The target is a DUF2750 domain-containing protein, possibly just one domain of it.

Target sequence: MSTVEIEVANFYREVAQTQTIWSIKDDVGFPAPIGGKGKRAMPFWSSKARAAEEIANVPSFKGFEPVAIAWDVFTQQMLPGMERDGLLAGVNWSSITAVSVDVTPSELKASVEQAVQQ

Starting nanobody binder, numbered sequentially along the chain: QVQLQESGGGTVQPGGSLKLSCSAAPEITLSYLGVGWFRQAPGQEREFVAGIGGYTGNTYYADSVKGRFTISRDNAMNAVYLQMNSVKAEDTAVYYCAASLFGFFYSNPEDYDYWGQGTQVTVSS

Backbone model:
């Protein structure tokens, strides 16, 4: 498996296990930059450490802090809005390992829930 | 103390116009928040009126106000407005603004993080 495939699999497994999804936030809010598919995407990580590493290595993320989001809060309060606004979800973006995968919010949810079942 | 403040309420005749404003405390930047207007008539539940999303700026309206009300955002003034045109007696209510930190529009009041105290709008002849 490639590094990208491993990191995407780790994302779903770790979010399923912890019931927590990580993003980044500043005093303005949650970012939704143009992602790899040319659409706006909100970035998410499966751990605080991954989010913090990307903040440290991406100049445009200066001033952001990692924020933990309970899985049920994400699915109930963020996912519907992301779908309505046509935003994708970035999964474990890493400038160091070149992970730049974006998925639909519904695909993210389905994949995490599938990982819960094993 | 108050995180959001509504203004512009008052008495207006049927068919008239009124403009409501929602402003925020200095530590709150409305530019990237989801903002909704809600209203509550006596004995009724708080109902959605209009909203604007933080990411796209898309606007949303309850069917009862479509074509009559317009929501807009002024980032320089850190304010959101509700322009009420062609008002009807059924528009009489206390109007509330609310803001969501996740930046999305919500029709459910429980999904909003900040609330104003409300401003009364009375439509009477």
């Amino acid at each position: 498996m490639s590094t990208v495939e491993i990191e995407v699999a780790n994302f779903y497994r770790e979010v399923a296990q912890t019931q927590t999804i990580w993003s980044i936030k500043d005093d303005v809010g949650f970012p939704a930059p143009i992602g790899g598919k040319g659409k706006r995407a909100m970035p998410f990580w499966s751990s605080k450490a991954r989010a913090a590493e990307e903040i440290a290595n991406v100049p445009s993320f200066k001033g952001f802090e990692p924020v933990a989001i309970a899985w049920d809060v994400f699915t109930q309060q963020m996912l519907p809005g992301m779908e309505r606004d046509g935003l994708l979800a970035g999964v474990n973006w890493s400038s160091i390992t070149a992970v730049s995968v974006d998925v639909t919010p519904s695909e993210l949810k389905a994949s995490v829930e599938q990982a819960v079942q094993q | 103390q108050v995180q959001l403040q509504e203004s512009g309420g008052g008495t207006v005749q049927p068919g008239g116009s009124l403009k409501l404003s929602c402003s925020a405390a200095p530590e709150i930047t409305l530019s990237y928040l989801g903002v909704g207007w809600f209203r509550q008539a006596p004995g009724q539940e708080r109902e959605f009126v209009a909203g604007i999303g933080g990411y796209t700026g898309n606007t949303y309206y309850a069917d009862s106000v479509k074509g009559r009300f317009t929501i807009s955002r002024d980032n320089a003034m850190n304010a959101v407005y509700l322009q009420m045109n062609s008002v009807k007696a059924e528009d009489t209510a206390v109007y509330y603004c609310a803001a969501s930190l996740f930046g999305f529009f919500y029709s459910n009041p429980e999904d909003y993080d900040y609330w104003g105290q409300g401003t009364q709008v009375t439509v009477s002849s």

All structures and binding outcomes here are computed predictions, and none comes from an experiment.

## Trial 1: Y60D

The binder's Y60, in CDR2, rests against R84 on a target helix. Would the binder bind better or worse after Y60D?

Better, the prediction says, and the change is kept. D60 makes no steady target contact, but the binder's N58 gains a hydrogen bond to the target's D85, and its F104 now packs against that residue. The benefit may come from these adjustments, or from placing negative charge near R84.

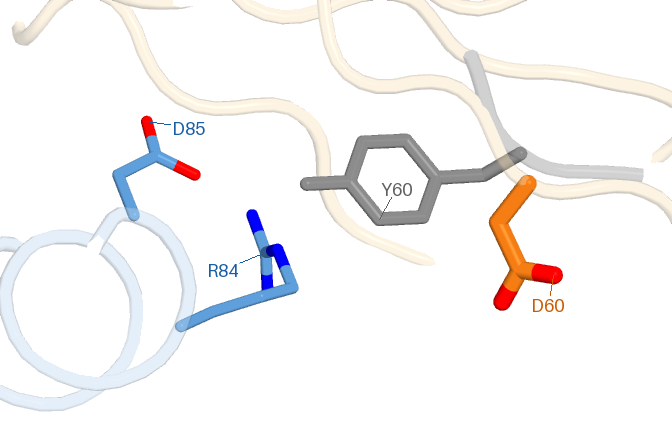
Y60D beside the target's R84 and D85, with the old side chain gray, the new one orange and target residues blue. Dashes in these pictures mark polar contacts in a single prediction; a bond that most other predictions lack is treated as absent in the text.

## Trial 2: F102D and F105I

In the binder's CDR3, F102 lies against the target's F30, V73, Q77 and M78, while F105 touches R84 and hydrogen-bonds to it through the backbone. Will F102D with F105I let the binder engage the target more strongly?

No, far less strongly by prediction, and no reliable bound structure emerges. Burying a charge in a largely hydrophobic patch is probably costly, though the two changes cannot be judged separately.

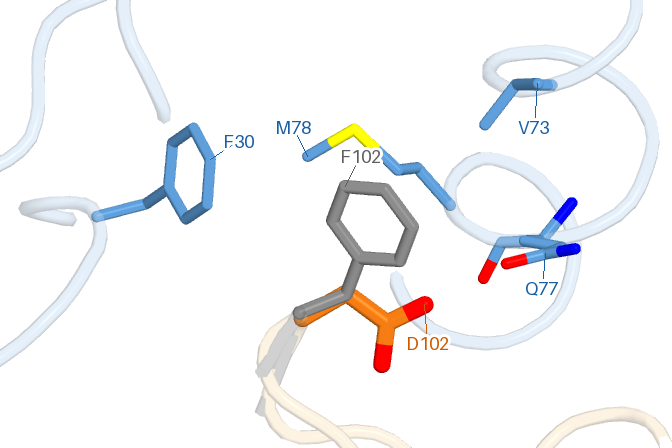
F102D, laid onto the earlier design's pose, with the target's F30, V73, Q77 and M78.

## Trial 3: Y55I

The binder's Y55, in CDR2, packs against the target's A32, M42 and L87. It hydrogen-bonds to the backbone of F30 and, through its own backbone, to R40. Does the Y55I variant bind more tightly than the best design so far?

No, predicted binding is weaker. I55 keeps only the R40 bond and the M42 contact. The binder's T56 picks up a hydrogen bond to the target's D85 and contact with L87, but this apparently cannot replace the reach of the ring.

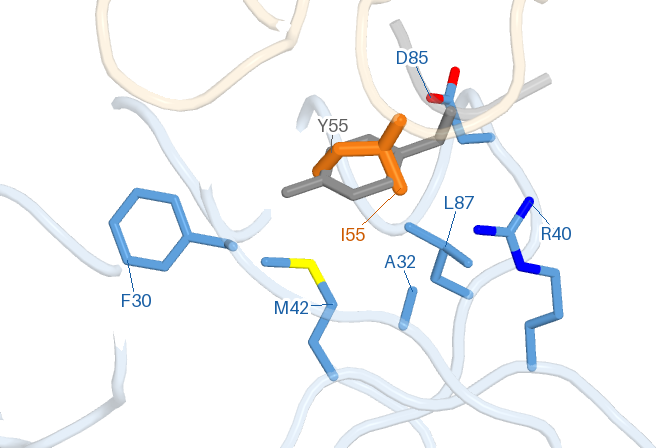
Y55I with the target's F30, A32, R40, M42, D85 and L87.

## Trial 4: F104I

The binder's F104, in CDR3, sits against the target's helical M78, G81, M82 and D85, along with L87 in a loop. Does F104I leave affinity intact?

No, predicted affinity drops sharply, and the binder finds no dependable placement. Isoleucine is hydrophobic too, so shape likely matters: a flat ring can lie close over a helix at a glycine, where a branched side chain may fit poorly.

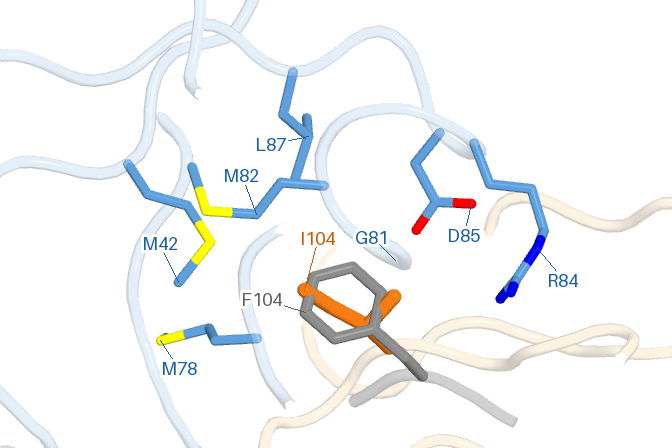
F104I with the target's M42, M78, G81, M82, R84, D85 and L87.

## Trial 5: Y32F and Y55K

The binder's Y32, in CDR1, touches V28 in a target loop, and its Y55 spans the target's F30, A32, R40, M42 and L87. Would the binder bind better or worse after Y32F and Y55K?

Much worse, it is predicted, with no trustworthy complex to inspect. Y32F removes only a hydroxyl, whereas Y55K puts a flexible, charged chain near the target's R40. Lysine is the likelier cause, but this pair cannot establish that.

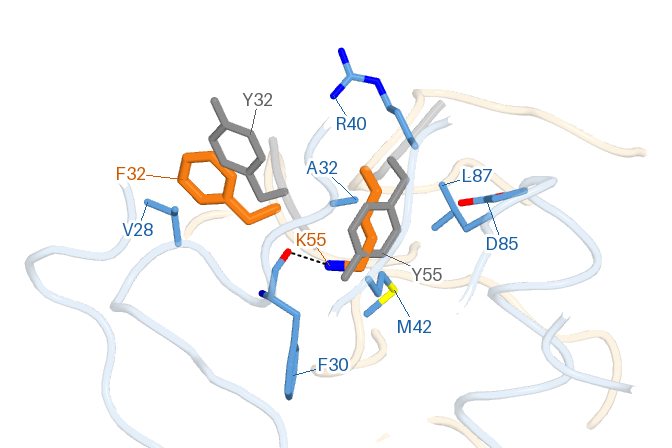
Y55K and Y32F with the target's V28, F30, A32, R40, M42, D85 and L87.

## Trial 6: S31R and G53S

Neither the binder's S31, in CDR1, nor its G53, in CDR2, touches the target steadily. Will S31R with G53S let the binder engage the target more strongly?

Yes, more strongly in the model, and both changes join Y60D. S53 hydrogen-bonds to the target's D85, as the binder's T56 now does too, while R31 makes no steady contact. Hydroxyl groups are good partners for a carboxylate, which suggests G53S as the source of the gain, although it is not tested alone.

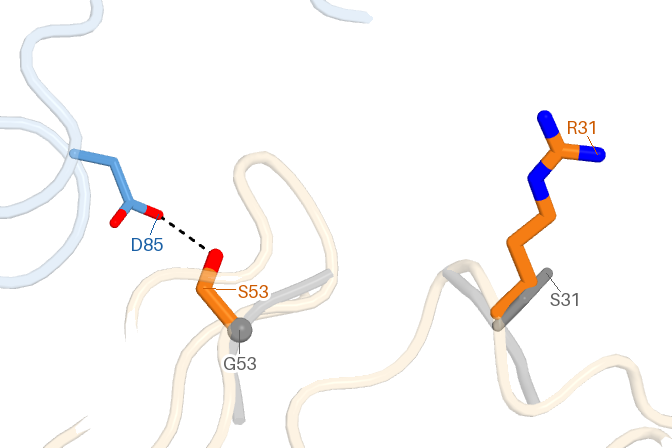
G53S and S31R with the target's D85.

## Trial 7: F102L and F104Y

The binder's F102 covers the target's F30, V73, Q77 and M78, and its F104 covers M42, M78, G81, M82 and L87. Does the variant with F102L and F104Y bind more tightly than the best design so far?

No, computed binding is far weaker, and the bound arrangement is uncertain. Leucine may underfill the first site, tyrosine's hydroxyl may crowd the second, or both. Even conservative changes can be costly in closely packed positions.

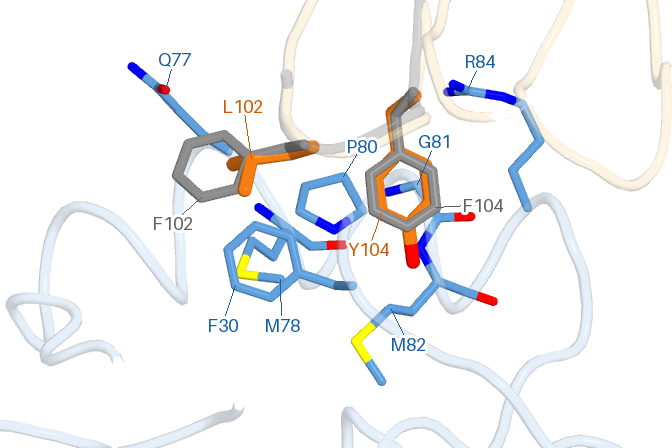
F104Y and F102L, laid onto the earlier design's pose, with the target's F30, Q77, M78, P80, G81, M82 and R84.

## Trial 8: Y55I

With S53 now nearby, the binder's Y55 still hydrogen-bonds to the target's F30 and R40 and packs against A32, M42 and L87. Does Y55I leave affinity intact in this setting?

No, expected affinity falls steeply. I55 retains only its backbone bond to R40. The binder's T56 gains contact with the target's L87, but its N58 loses the bond to D85. The added polar contacts evidently do not make the ring dispensable.

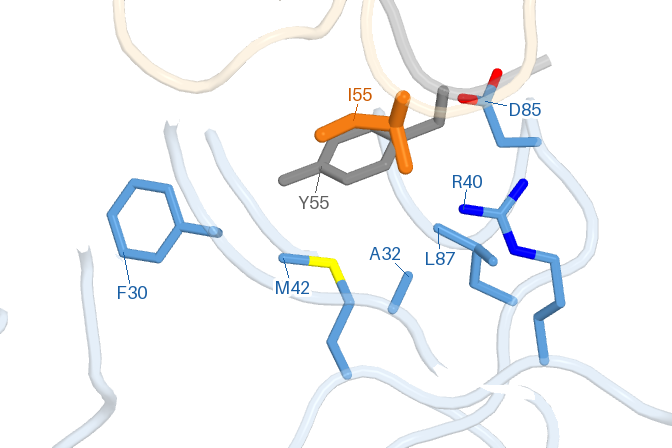
Y55I with the target's F30, A32, R40, M42, D85 and L87.

## Trial 9: N108D

The binder's N108, in CDR3, has no lasting contact with the target. Would the binder bind better or worse after N108D?

Neither: predicted binding is similar, and the change is not adopted. D108 also stays clear of the target, so its charge presumably has little to act on.

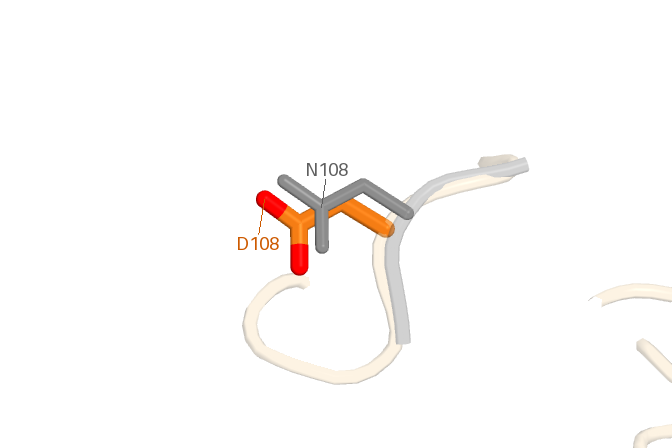
N108D, with no target residue near enough to be drawn.

## Trial 10: L101F

The binder's L101, in CDR3, only grazes the target's F30. Will L101F let the binder engage the target more strongly?

No, about as strongly according to the prediction, so leucine stays. F101 does reach the target's K25, D27, V28, G29 and F30. That stretch is partly charged and may reward a hydrophobic ring poorly, but the contacts alone do not explain the lack of gain.

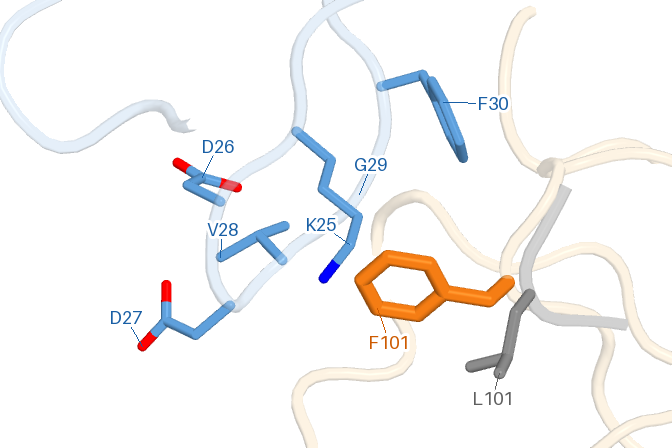
L101F with the target's K25, D26, D27, V28, G29 and F30.

## Trial 11: T29D and Y55K

The binder's T29, in CDR1, makes no steady contact, while its Y55 bonds to the target's F30 and R40 and lies against A32, M42 and L87. Does the variant with T29D and Y55K bind more tightly than the best design so far?

No, modelled binding is much weaker. D29 has no steady contact either. K55 preserves both hydrogen bonds and touches M42 and L87, losing A32. T29D may contribute, but every replacement of Y55 accompanies a decline, suggesting that a similar set of contacts cannot substitute for a broad, uncharged ring.

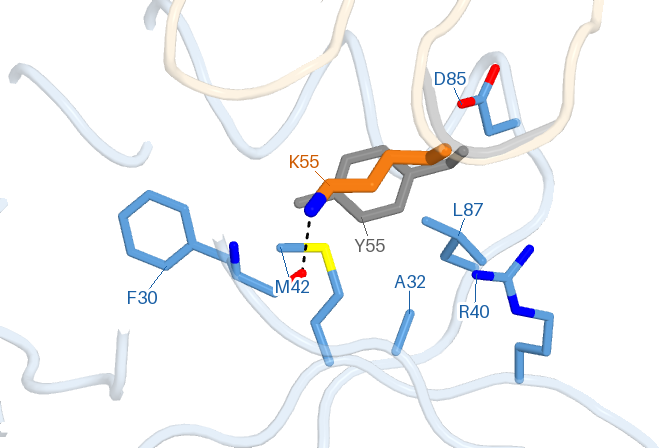
Y55K with the target's F30, A32, R40, M42, D85 and L87.

## Trial 12: F105L

The binder's F105 packs against the target's R84 and bonds to it through the backbone. Does F105L leave affinity intact?

No, computed affinity drops. L105 still touches R84, but the hydrogen bond disappears, as does the one from the binder's Y55 to the target's F30. An aromatic face suits arginine and may also hold the CDR3 backbone in position.

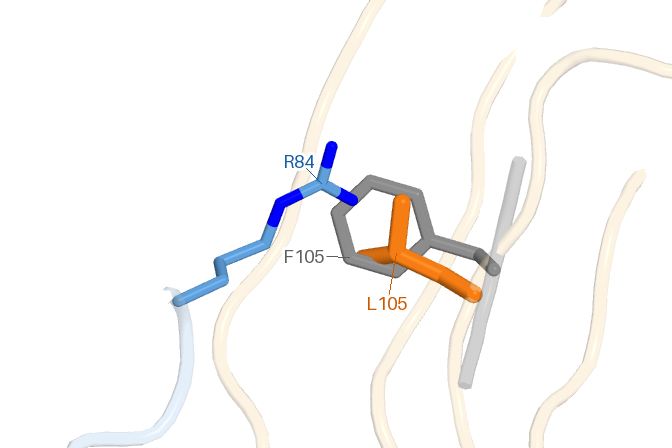
F105L with the target's R84.

## Trial 13: L101N and F104L

The binder's L101 brushes the target's F30, and its F104 rests on M42, M78, G81, M82 and L87. Would the binder bind better or worse after L101N and F104L?

Far worse, by prediction, with no convincing bound structure. L101N could play a part, but the result echoes F104I alone and fits a need for phenylalanine's shape at position 104.

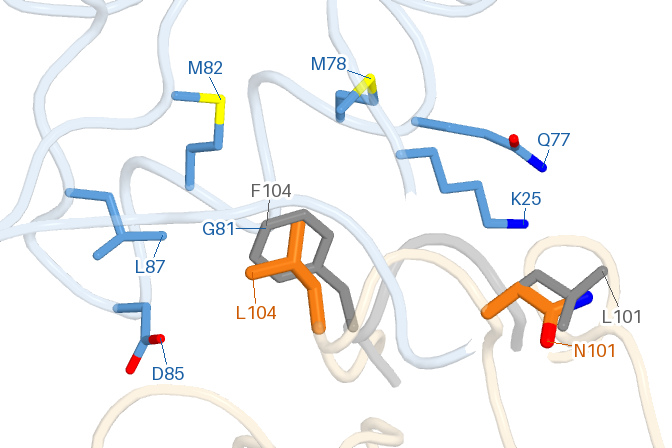
F104L and L101N with the target's K25, Q77, M78, G81, M82, D85 and L87.

## Trial 14: Y32G

The binder's Y32 leans on the target's V28. Will Y32G let the binder engage the target more strongly?

Yes, stronger binding is predicted, and the change is kept. G32 hardly reaches V28, but the binder's R31 now packs there, and its D111 gains a hydrogen bond to the target's Q77. The binder's Y55 trades its bond to the target's F30 for packing against it. Removing the bulky ring may let the loops settle more favorably.

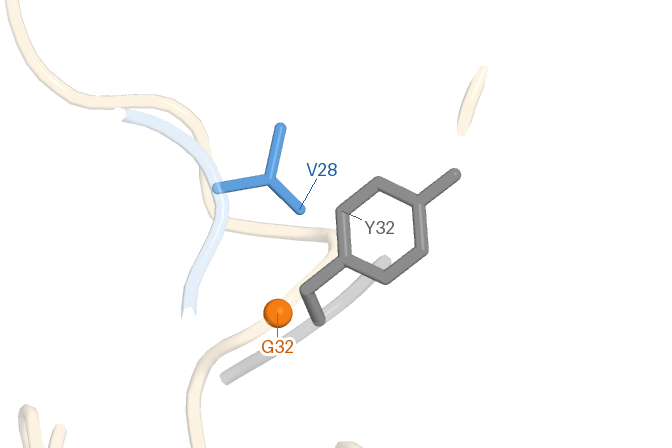
Y32G with the target's V28.

## Trial 15: Y106I

The binder's Y106, in CDR3, packs against the target's Q77 and hydrogen-bonds to its backbone. Does the Y106I variant bind more tightly than the best design so far?

No, predicted binding is weaker. I106 still touches Q77 but has no hydroxyl for the bond. The binder's F104 gains contact with the target's M42, while the binder's R31 loses contact with V28 and its D111 loses the bond to Q77. Tyrosine probably helps anchor this side of the interface.

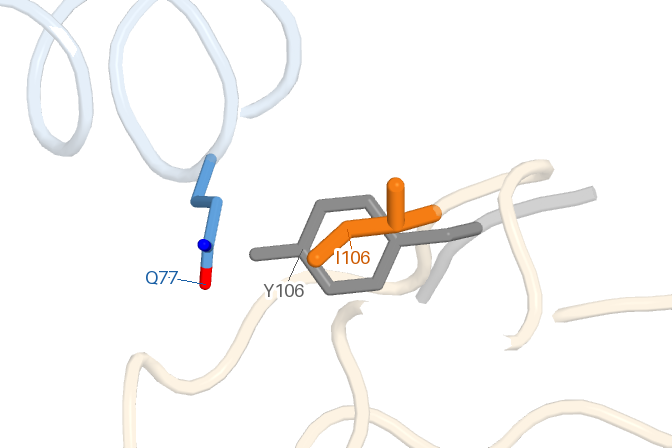
Y106I with the target's Q77.

## What the target wants

The best design overall carries S31R, Y32G, G53S and Y60D. It is predicted to bind far better than the starting nanobody, with a confidently modelled interface.

Final sequence: QVQLQESGGGTVQPGGSLKLSCSAAPEITLRGLGVGWFRQAPGQEREFVAGISGYTGNTDYADSVKGRFTISRDNAMNAVYLQMNSVKAEDTAVYYCAASLFGFFYSNPEDYDYWGQGTQVTVSS

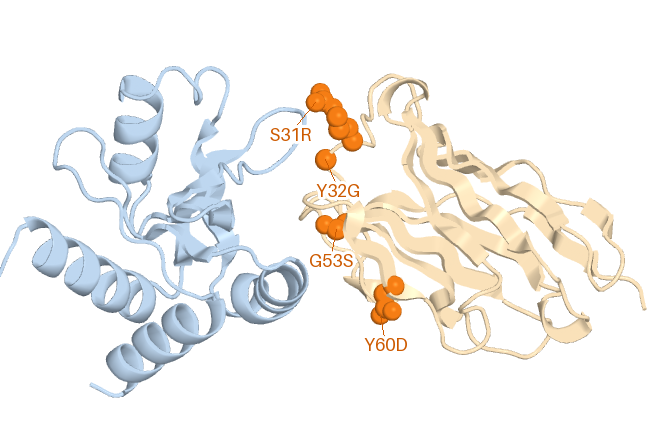
The whole final complex, with the target pale blue, the binder pale orange and side chains that differ from the start as orange spheres.

The predictions favor an aromatic core on the binder. F104 lies over the target's M78, G81, M82 and L87, and Y55 covers F30, A32, M42 and L87 while its backbone bonds to R40. F105 suits the target's R84, and Y106 supplies both packing and a hydrogen bond at Q77. F102, against the target's F30, V73, Q77 and M78, also looks worth keeping, although it is only changed in pairs.

Around that core, they favor small polar binder residues: S53, T56 and N58 bonding to the target's D85, and D111 bonding to Q77. Glycine at binder position 32 and aspartate at 60 do better than tyrosine, so not every ring touching the target is useful.

They disfavor aliphatic or charged replacements for the core rings, and show no benefit from more bulk at binder position 101 or negative charge at 108.